The target is a DUF4397 domain-containing protein from a Gemmatimonadota bacterium.

Target sequence: MRRSFLGVYSMLMLLGSGCGDGPSAFSNPGSIEVVIRSQGELLDPNGYQVVIDGSLTRTVEINSSTEFGGLPPGLYSIELAGVASNCLVIEENPVTVLVISDKKTLGSFGVECLATLGS

Starting minibinder sequence: PAGVDEMLAILYRTRARFRRAGIRDAVAELVLMFKMLREVYEREGRPFDAARYTRPLRDADSVDEMFDRAEEFFLALQ

Predicted starting complex, target first:
């Protein structure tokens, strides 16, 4: 996916929206808030990585939230990576969410960590 | 129909993504789009039978055919 942020930002900020009656090739951006909650034993103090569509990456703490703003509306794959082998992500991982104009979409990851006593 | 035009725009932007993901993931993601559209309709007090649109997607032989069916459905809902 290619990002073109500079030109679109400048034009939208400077001109306003007085001449918007043509066919719309763009929508207002949305955002994703990723909320991570980790429980159990032997928690990983180094945190995890949140990966969006395999390219947008951010290191996060094990009990935190982070927001990815300025996203074109669309479908996004959110992956929680760097999860230690004694831990299990409760939700489907990766998970697909739908970003809608002017809305914040929530992605939640629960992580349960064990002292390696499998089931 | 504020939600339908946005779904069409999203559909066109995501075609390459679905081809990479494969048919099983494409079905799940298109179903998500129709379920979101159902929420828009319900908020406005309008009936929306999402299953009427999501069931035929499973009969598609390829991701491209599935996309074409979803496009037809969104265009008809405009």
């Amino acid at each position: 996916m290619r990002r073109s942020f500079l030109g679109v930002y400048s034009m939208l900020m400077l001109l306003g929206s007085g001449c918007g009656d043509g066919p719309s090739a763009f929508s207002n951006p949305g955002s994703i808030e990723v909320v991570i909650r980790s429980q159990g034993e032997l928690l990983d103090p180094n945190g995890y990585q949140v990966v969006i569509d395999g390219s947008l990456t951010r290191t996060v703490e094990i009990n935190s939230s982070t927001e990815f703003g300025g996203l074109p509306p669309g479908l996004y794959s959110i992956e929680l990576a760097g999860v230690a082998s004694n831990c299990l992500v409760i939700e489907e991982n990766p998970v697909t969410v739908l970003v809608i104009s002017d809305k914040k979409t929530l992605g939640s990851f629960g992580v349960e960590c064990l002292a390696t006593l499998g089931s | 129909p504020a939600g339908v035009d946005e779904m069409l725009a999203i559909l066109y932007r995501t075609r390459a993504r679905f081809r990479r993901a494969g048919i099983r993931d494409a079905v799940a993601e298109l179903v998500l789009m129709f379920k979101m559209l159902r929420e828009v309709y319900e908020r406005e007090g309008r009936p929306f039978d999402a299953a009427r649109y999501t069931r035929p997607l499973r009969d598609a032989d390829s991701v491209d055919e599935m996309f074409d069916r979803a496009e037809e459905f969104f265009l008809a809902l405009q």

All structures here are computed, and the effects on binding are predictions that no experiment has tested.

## Mutant 1: Gly3→Ile + Ala28→Arg

Neither Gly3, in the binder's first helix, nor Ala28, in its second, keeps steady contact with the target. Should Gly3→Ile + Ala28→Arg be considered a downgrade from the starting design?

Prediction: No, an upgrade, and both substitutions are carried forward. Ile3 packs against target Ile100, and Arg28 forms a salt bridge with target Glu92. Each gives a loop residue a chemically suitable partner, but their separate contributions are unknown.

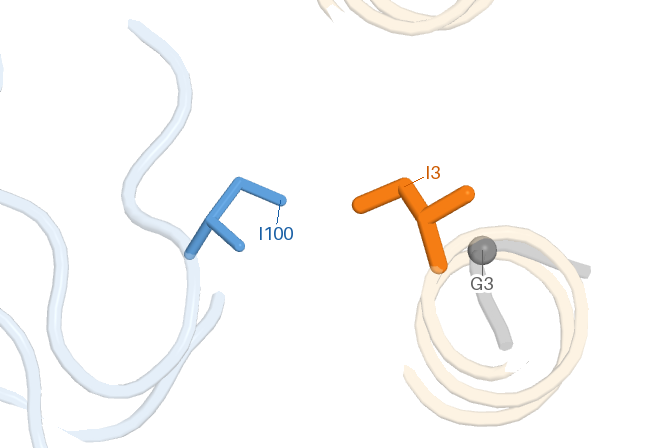
Gly3→Ile beside target Ile100, with the old side chain in gray, the new one in orange and the target in blue. Only one of the repeated predictions is pictured each time, with dashes for its possible hydrogen bonds; the text goes by what most predictions agree on, which may be fewer bonds.

## Mutant 2: Leu32→Glu

Leu32, in the binder's second helix, rests on the target strand formed by Thr96, Val97 and Leu98. Is the Leu32→Glu mutant predicted to bind more strongly than the best design so far?

Prediction: No, it is expected to bind far more weakly and is set aside. No reliable bound arrangement emerges, probably because a carboxylate pressed against this largely nonpolar surface gives up water without gaining a countercharge.

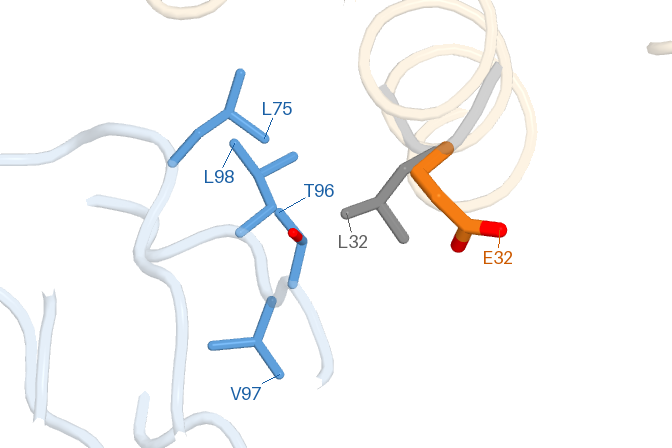
Leu32→Glu with target Leu75, Thr96, Val97 and Leu98.

## Mutant 3: Arg17→Trp

In the binder's first helix, Arg17 forms a salt bridge with target Asp53, lies against target Leu75 and hydrogen-bonds to that leucine's backbone. Relative to the best design so far, is Arg17→Trp modeled to bind more tightly or more loosely?

Prediction: Much more loosely, so Arg17 stays. The mutant cannot be placed on the target with confidence. A rigid, neutral indole presumably cannot reproduce arginine's flexible reach and branched polar tip.

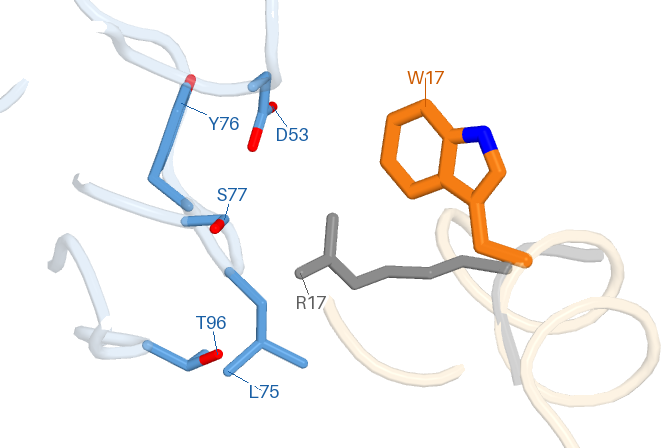
Arg17→Trp with target Asp53, Leu75, Tyr76, Ser77 and Thr96.

## Mutant 4: Val27→His

Val27 sits in the binder's second helix and makes no lasting contact with the target. Would you estimate that Val27→His improves, impairs or maintains binding?

Prediction: It likely improves on the best design so far, and is carried forward. His27 has no steady target partner either, and binder Leu32 loses its packing against target Leu98. The contacts do not explain the gain.

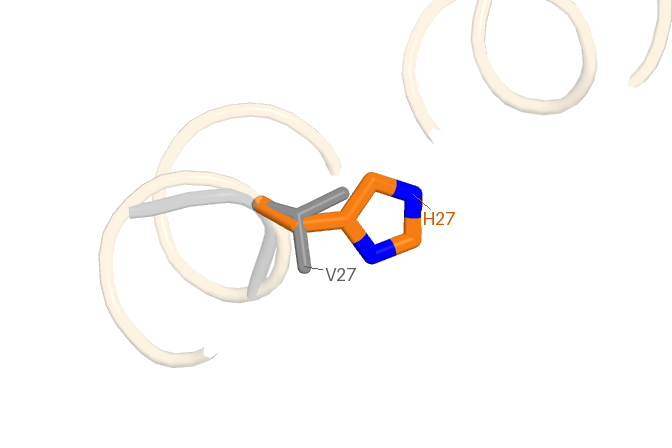
Val27→His, with no target residue near enough to be drawn.

## Mutant 5: Glu29→Met

Glu29, in the binder's second helix, leans on target Leu75 and Thr96. Is Glu29→Met harmful or helpful to the modeled complex?

Prediction: Very harmful compared with the best design so far, which keeps Glu29. The mutant finds no convincing position on the target. Methionine could offer similar packing, so the carboxylate may be what matters; in the starting design, Glu29 hydrogen-bonds to target Thr96.

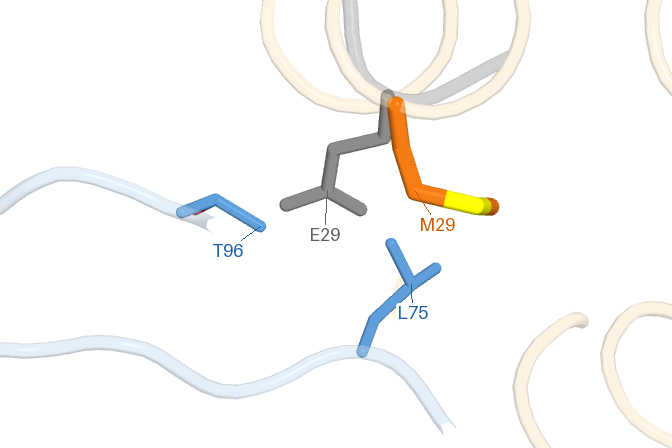
Glu29→Met beside target Leu75 and Thr96.

## Mutant 6: Glu39→Trp

Farther along the binder's second helix, Glu39 only grazes target Lys103. Does the predicted binding of the best design so far survive Glu39→Trp intact?

Prediction: No, it weakens sharply, and the substitution is dropped. The bound arrangement becomes uncertain, which so marginal a contact hardly explains. One possibility is that the negative charge of Glu39 eases repulsion between target Lys103 and the nearby binder Arg43.

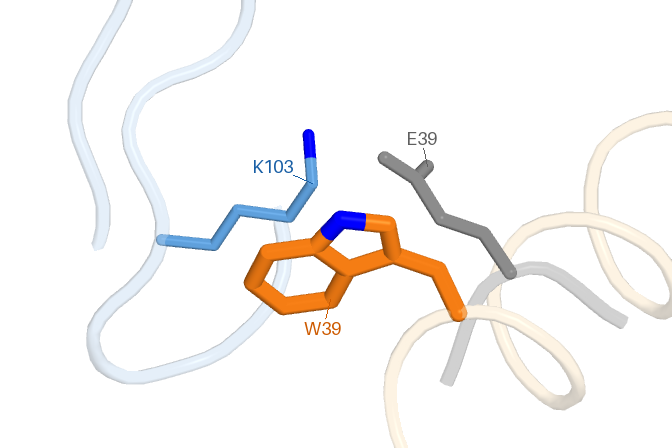
Glu39→Trp near target Lys103.

## Mutant 7: Glu39→Gly

Glu39→Gly removes the same binder side chain from the vicinity of target Lys103. Should this mutant count as a downgrade from the best design so far?

Prediction: Yes, a large downgrade, so Glu39 remains. Gly39 makes no steady target contact, and binder Met36 loses its packing against target Ile100 and Lys103. Glycine may loosen the helix, but the lost negative charge is an explanation that would cover tryptophan as well.

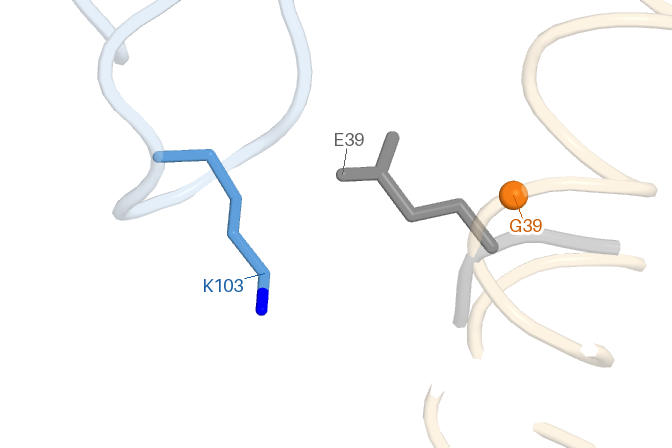
Glu39→Gly near target Lys103.

## Mutant 8: Arg17→Val

In the best design so far, binder Arg17 still packs against target Leu75, although its earlier polar contacts are no longer steady. Is the Arg17→Val mutant predicted to bind more strongly?

Prediction: No, it is expected to bind much more weakly and is not kept. No dependable complex emerges. Valine is probably too short to cover target Leu75 and, like tryptophan, it lacks arginine's charged tip.

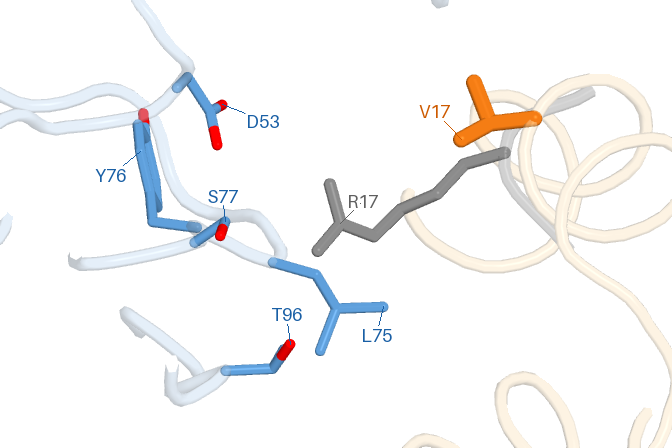
Arg17→Val with target Asp53, Leu75, Tyr76, Ser77 and Thr96.

## Mutant 9: Ile10→Glu + Arg17→Val

In the binder's first helix, Ile10 nestles against target Pro73, Gly74 and Leu98, while Arg17 covers target Leu75. Does Ile10→Glu + Arg17→Val give a tighter or a looser predicted binder than the best design so far?

Prediction: Far looser, and neither substitution is retained. The binder's placement is unresolved. Arg17→Val is already very damaging alone, so the effect of Glu10 cannot be separated, although a charge seems poorly suited to that nonpolar patch.

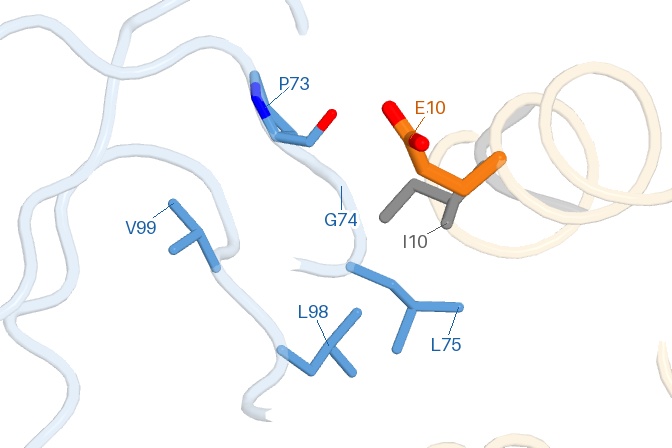
Ile10→Glu with target Pro73, Gly74, Leu75, Leu98 and Val99.

## Mutant 10: Arg13→Tyr + Arg28→Asn

Arg13, in the binder's first helix, hydrogen-bonds to the backbone of target Pro73, and binder Arg28 pairs with target Glu92. Would you expect Arg13→Tyr + Arg28→Asn to improve, impair or maintain binding?

Prediction: It likely impairs binding severely, leaving the best design so far unchanged. The modeled complex is too uncertain to read. Asparagine cannot form a salt bridge, and tyrosine may miss the backbone hydrogen bond; either or both could be responsible.

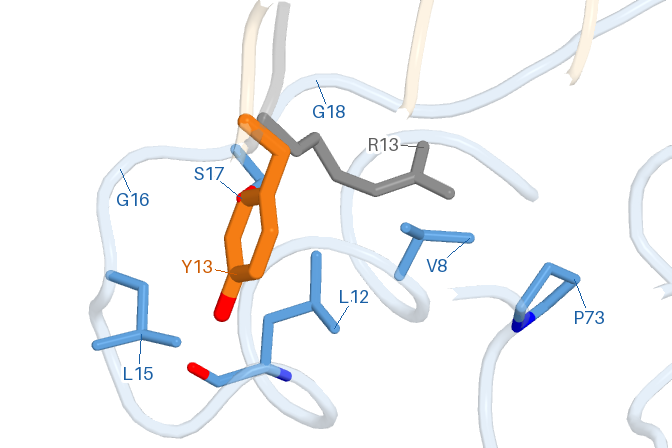
Arg13→Tyr with target residues including Leu12, Leu15, Ser17 and Pro73.

## Mutant 11: Ile10→Leu + Arg13→Glu

Binder Ile10 touches target Pro73, Gly74 and Leu98, and binder Arg13 bonds to the backbone of that same proline. Is Ile10→Leu + Arg13→Glu harmful or helpful to the modeled complex?

Prediction: Very harmful, so the best design so far stands. No trustworthy binding arrangement appears. Glutamate cannot donate arginine's hydrogen bond, and leucine's different branching may spoil the fit, but neither substitution is tested alone.

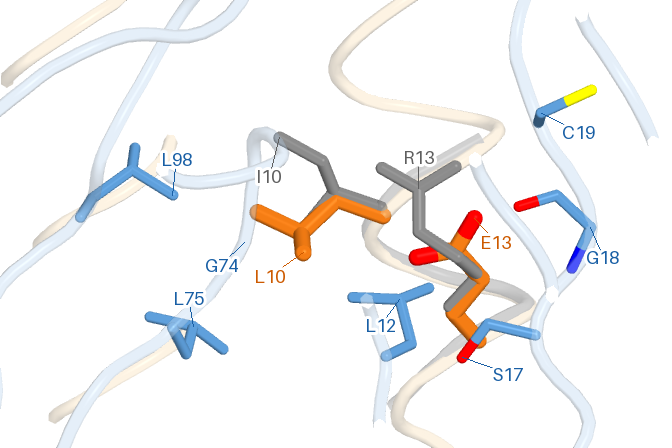
Ile10→Leu + Arg13→Glu with target residues including Gly74, Leu75 and Leu98.

## Mutant 12: Arg17→Lys

Arg17→Lys exchanges one positive side chain for another where the binder lies against target Leu75. Does predicted binding survive intact?

Prediction: No, it falls far below that of the best design so far, and arginine is retained. Lys17 hydrogen-bonds to the backbone of target Leu75 but does not pack against it, and binder Met36 loses contact with target Lys103. Taken with tryptophan and valine, this suggests that the site needs arginine's length and flat guanidinium group as well as any benefit of its charge.

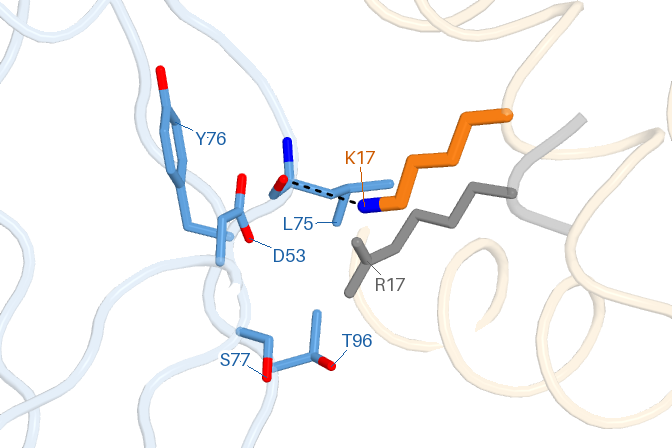
Arg17→Lys with target Asp53, Leu75, Tyr76, Ser77 and Thr96.

## Mutant 13: Met33→Ile

Met33 extends from the binder's second helix to target Leu98. Should Met33→Ile be considered a downgrade from the best design so far?

Prediction: Yes, a steep downgrade, and it is left behind. The mutant has no well-defined place on the target. Both residues are hydrophobic, so shape is the likely issue: isoleucine is shorter and branches near the backbone, whereas methionine can bend to meet its partner.

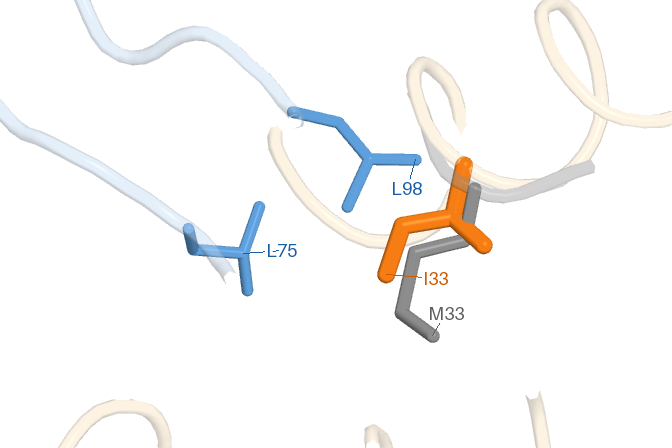
Met33→Ile beside target Leu75 and Leu98.

## Mutant 14: Leu32→Val

In the best design so far, binder Leu32 contacts target Thr96 and Val97. Is the Leu32→Val mutant predicted to bind more strongly?

Prediction: No, it is expected to bind more weakly, so Leu32 stays. Val32 keeps those contacts and also touches target Leu75, while binder Met36 loses its packing against target Lys103. The setback is milder than with glutamate, suggesting that nonpolar character matters most here and that leucine's size refines the fit.

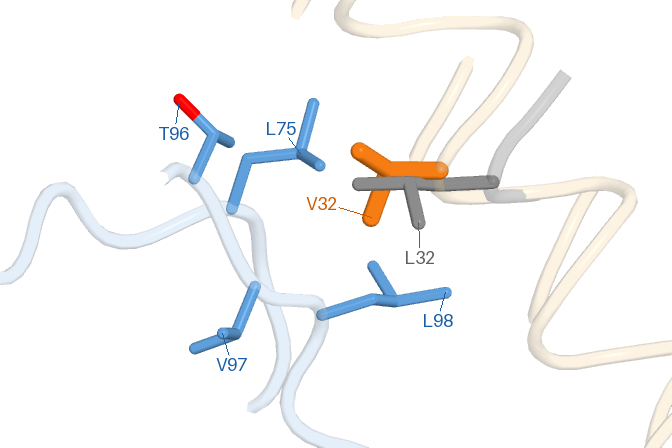
Leu32→Val with target Leu75, Thr96, Val97 and Leu98.

## Mutant 15: Glu6→Trp

Glu6, in the binder's first helix, packs against target Pro73 and Ile100 and hydrogen-bonds to the backbone and side chain of target Ser101. Relative to the best design so far, is the Glu6→Trp mutant modeled as a tighter or a looser binder?

Prediction: Much looser, and it is discarded. Its position on the target is uncertain. Tryptophan cannot accept hydrogen bonds as a carboxylate does, so the binder probably loses its hold on this loop.

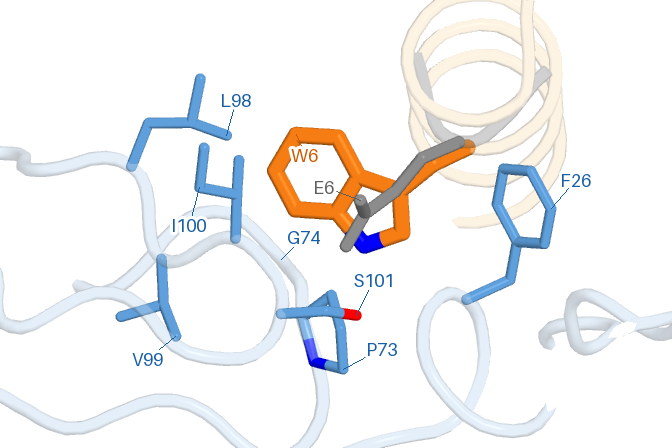
Glu6→Trp with target residues including Phe26, Pro73, Ile100 and Ser101.

## Mutant 16: Glu6→Val

Glu6→Val puts a small nonpolar side chain where the binder's glutamate meets target Pro73, Ile100 and Ser101. Is it likely to improve, impair or maintain binding?

Prediction: It likely impairs binding greatly, and the best design so far keeps Glu6. No credible complex emerges. With large and small hydrophobic replacements faring alike, the missing hydrogen bonds to target Ser101 are a more plausible cause than size.

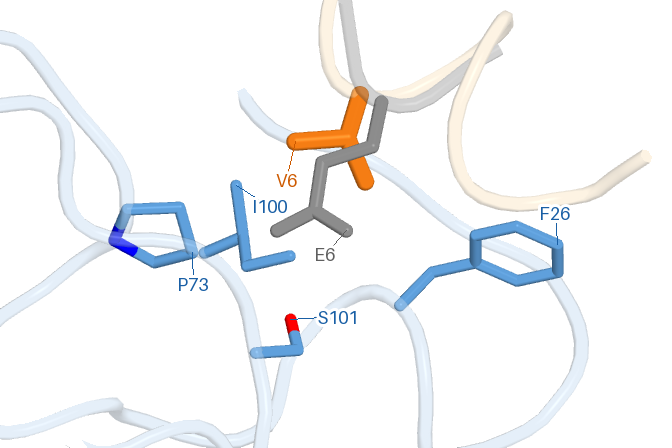
Glu6→Val with target Phe26, Pro73, Ile100 and Ser101.

## Mutant 17: Thr14→Gln

Thr14, in the binder's first helix, sits against target Leu75. Is Thr14→Gln harmful or helpful to the modeled complex?

Prediction: Helpful, and this mutant replaces the best design so far. Gln14 packs against target Gly74 and Leu75 and hydrogen-bonds to the latter's backbone, although binder Ile10 loses contact with target Leu98. The longer side chain probably helps by bringing an amide within reach of the strand's backbone.

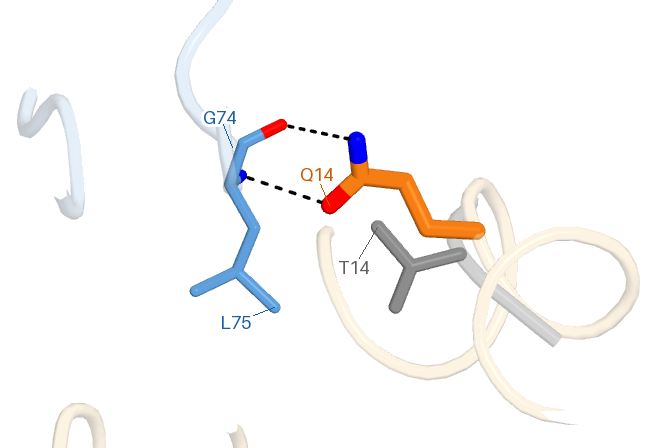
Thr14→Gln beside target Gly74 and Leu75.

## What the predictions favor

The best design overall is mutant 17, which carries Gly3→Ile + Thr14→Gln + Val27→His + Ala28→Arg. It is predicted to be far better than the starting design, and its interface is modeled with confidence.

Final sequence: PAIVDEMLAILYRQRARFRRAGIRDAHRELVLMFKMLREVYEREGRPFDAARYTRPLRDADSVDEMFDRAEEFFLALQ

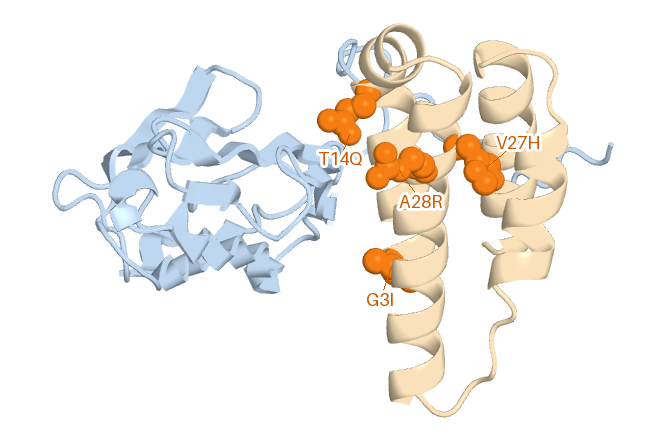
The whole final complex, with the target in pale blue, the binder in pale orange and the side chains that differ from the start as orange spheres.

The predictions favor two helices that cover the target's nonpolar Leu75, Leu98 and Ile100. Binder Phe18 meets target Leu75, binder Met7, Met33 and Met36 gather around target Leu98, and binder Ile3 and Met36 reach target Ile100. Binder Ile10 covers target Pro73 and Gly74, and binder Leu32 rests on target Thr96. Shape appears to count, since leucine is preferred to valine at position 32 and methionine to isoleucine at position 33.

Around this patch, the favored binder has Glu6 to hydrogen-bond with target Ser101, Gln14 to reach the backbone of target Leu75, and Arg17 and Glu29 to pack against that leucine. Binder Arg13 and Arg28 engage target Pro73 and Glu92, respectively, though these arginines, like Ile3 and Ile10, are tested only in paired substitutions. Binder His27 and Glu39 are favored for reasons the contacts leave unclear.

The predictions argue against placing a negative charge at binder position 32, removing the carboxylate at position 6, 29 or 39, or replacing Arg17, even with a residue as similar as lysine.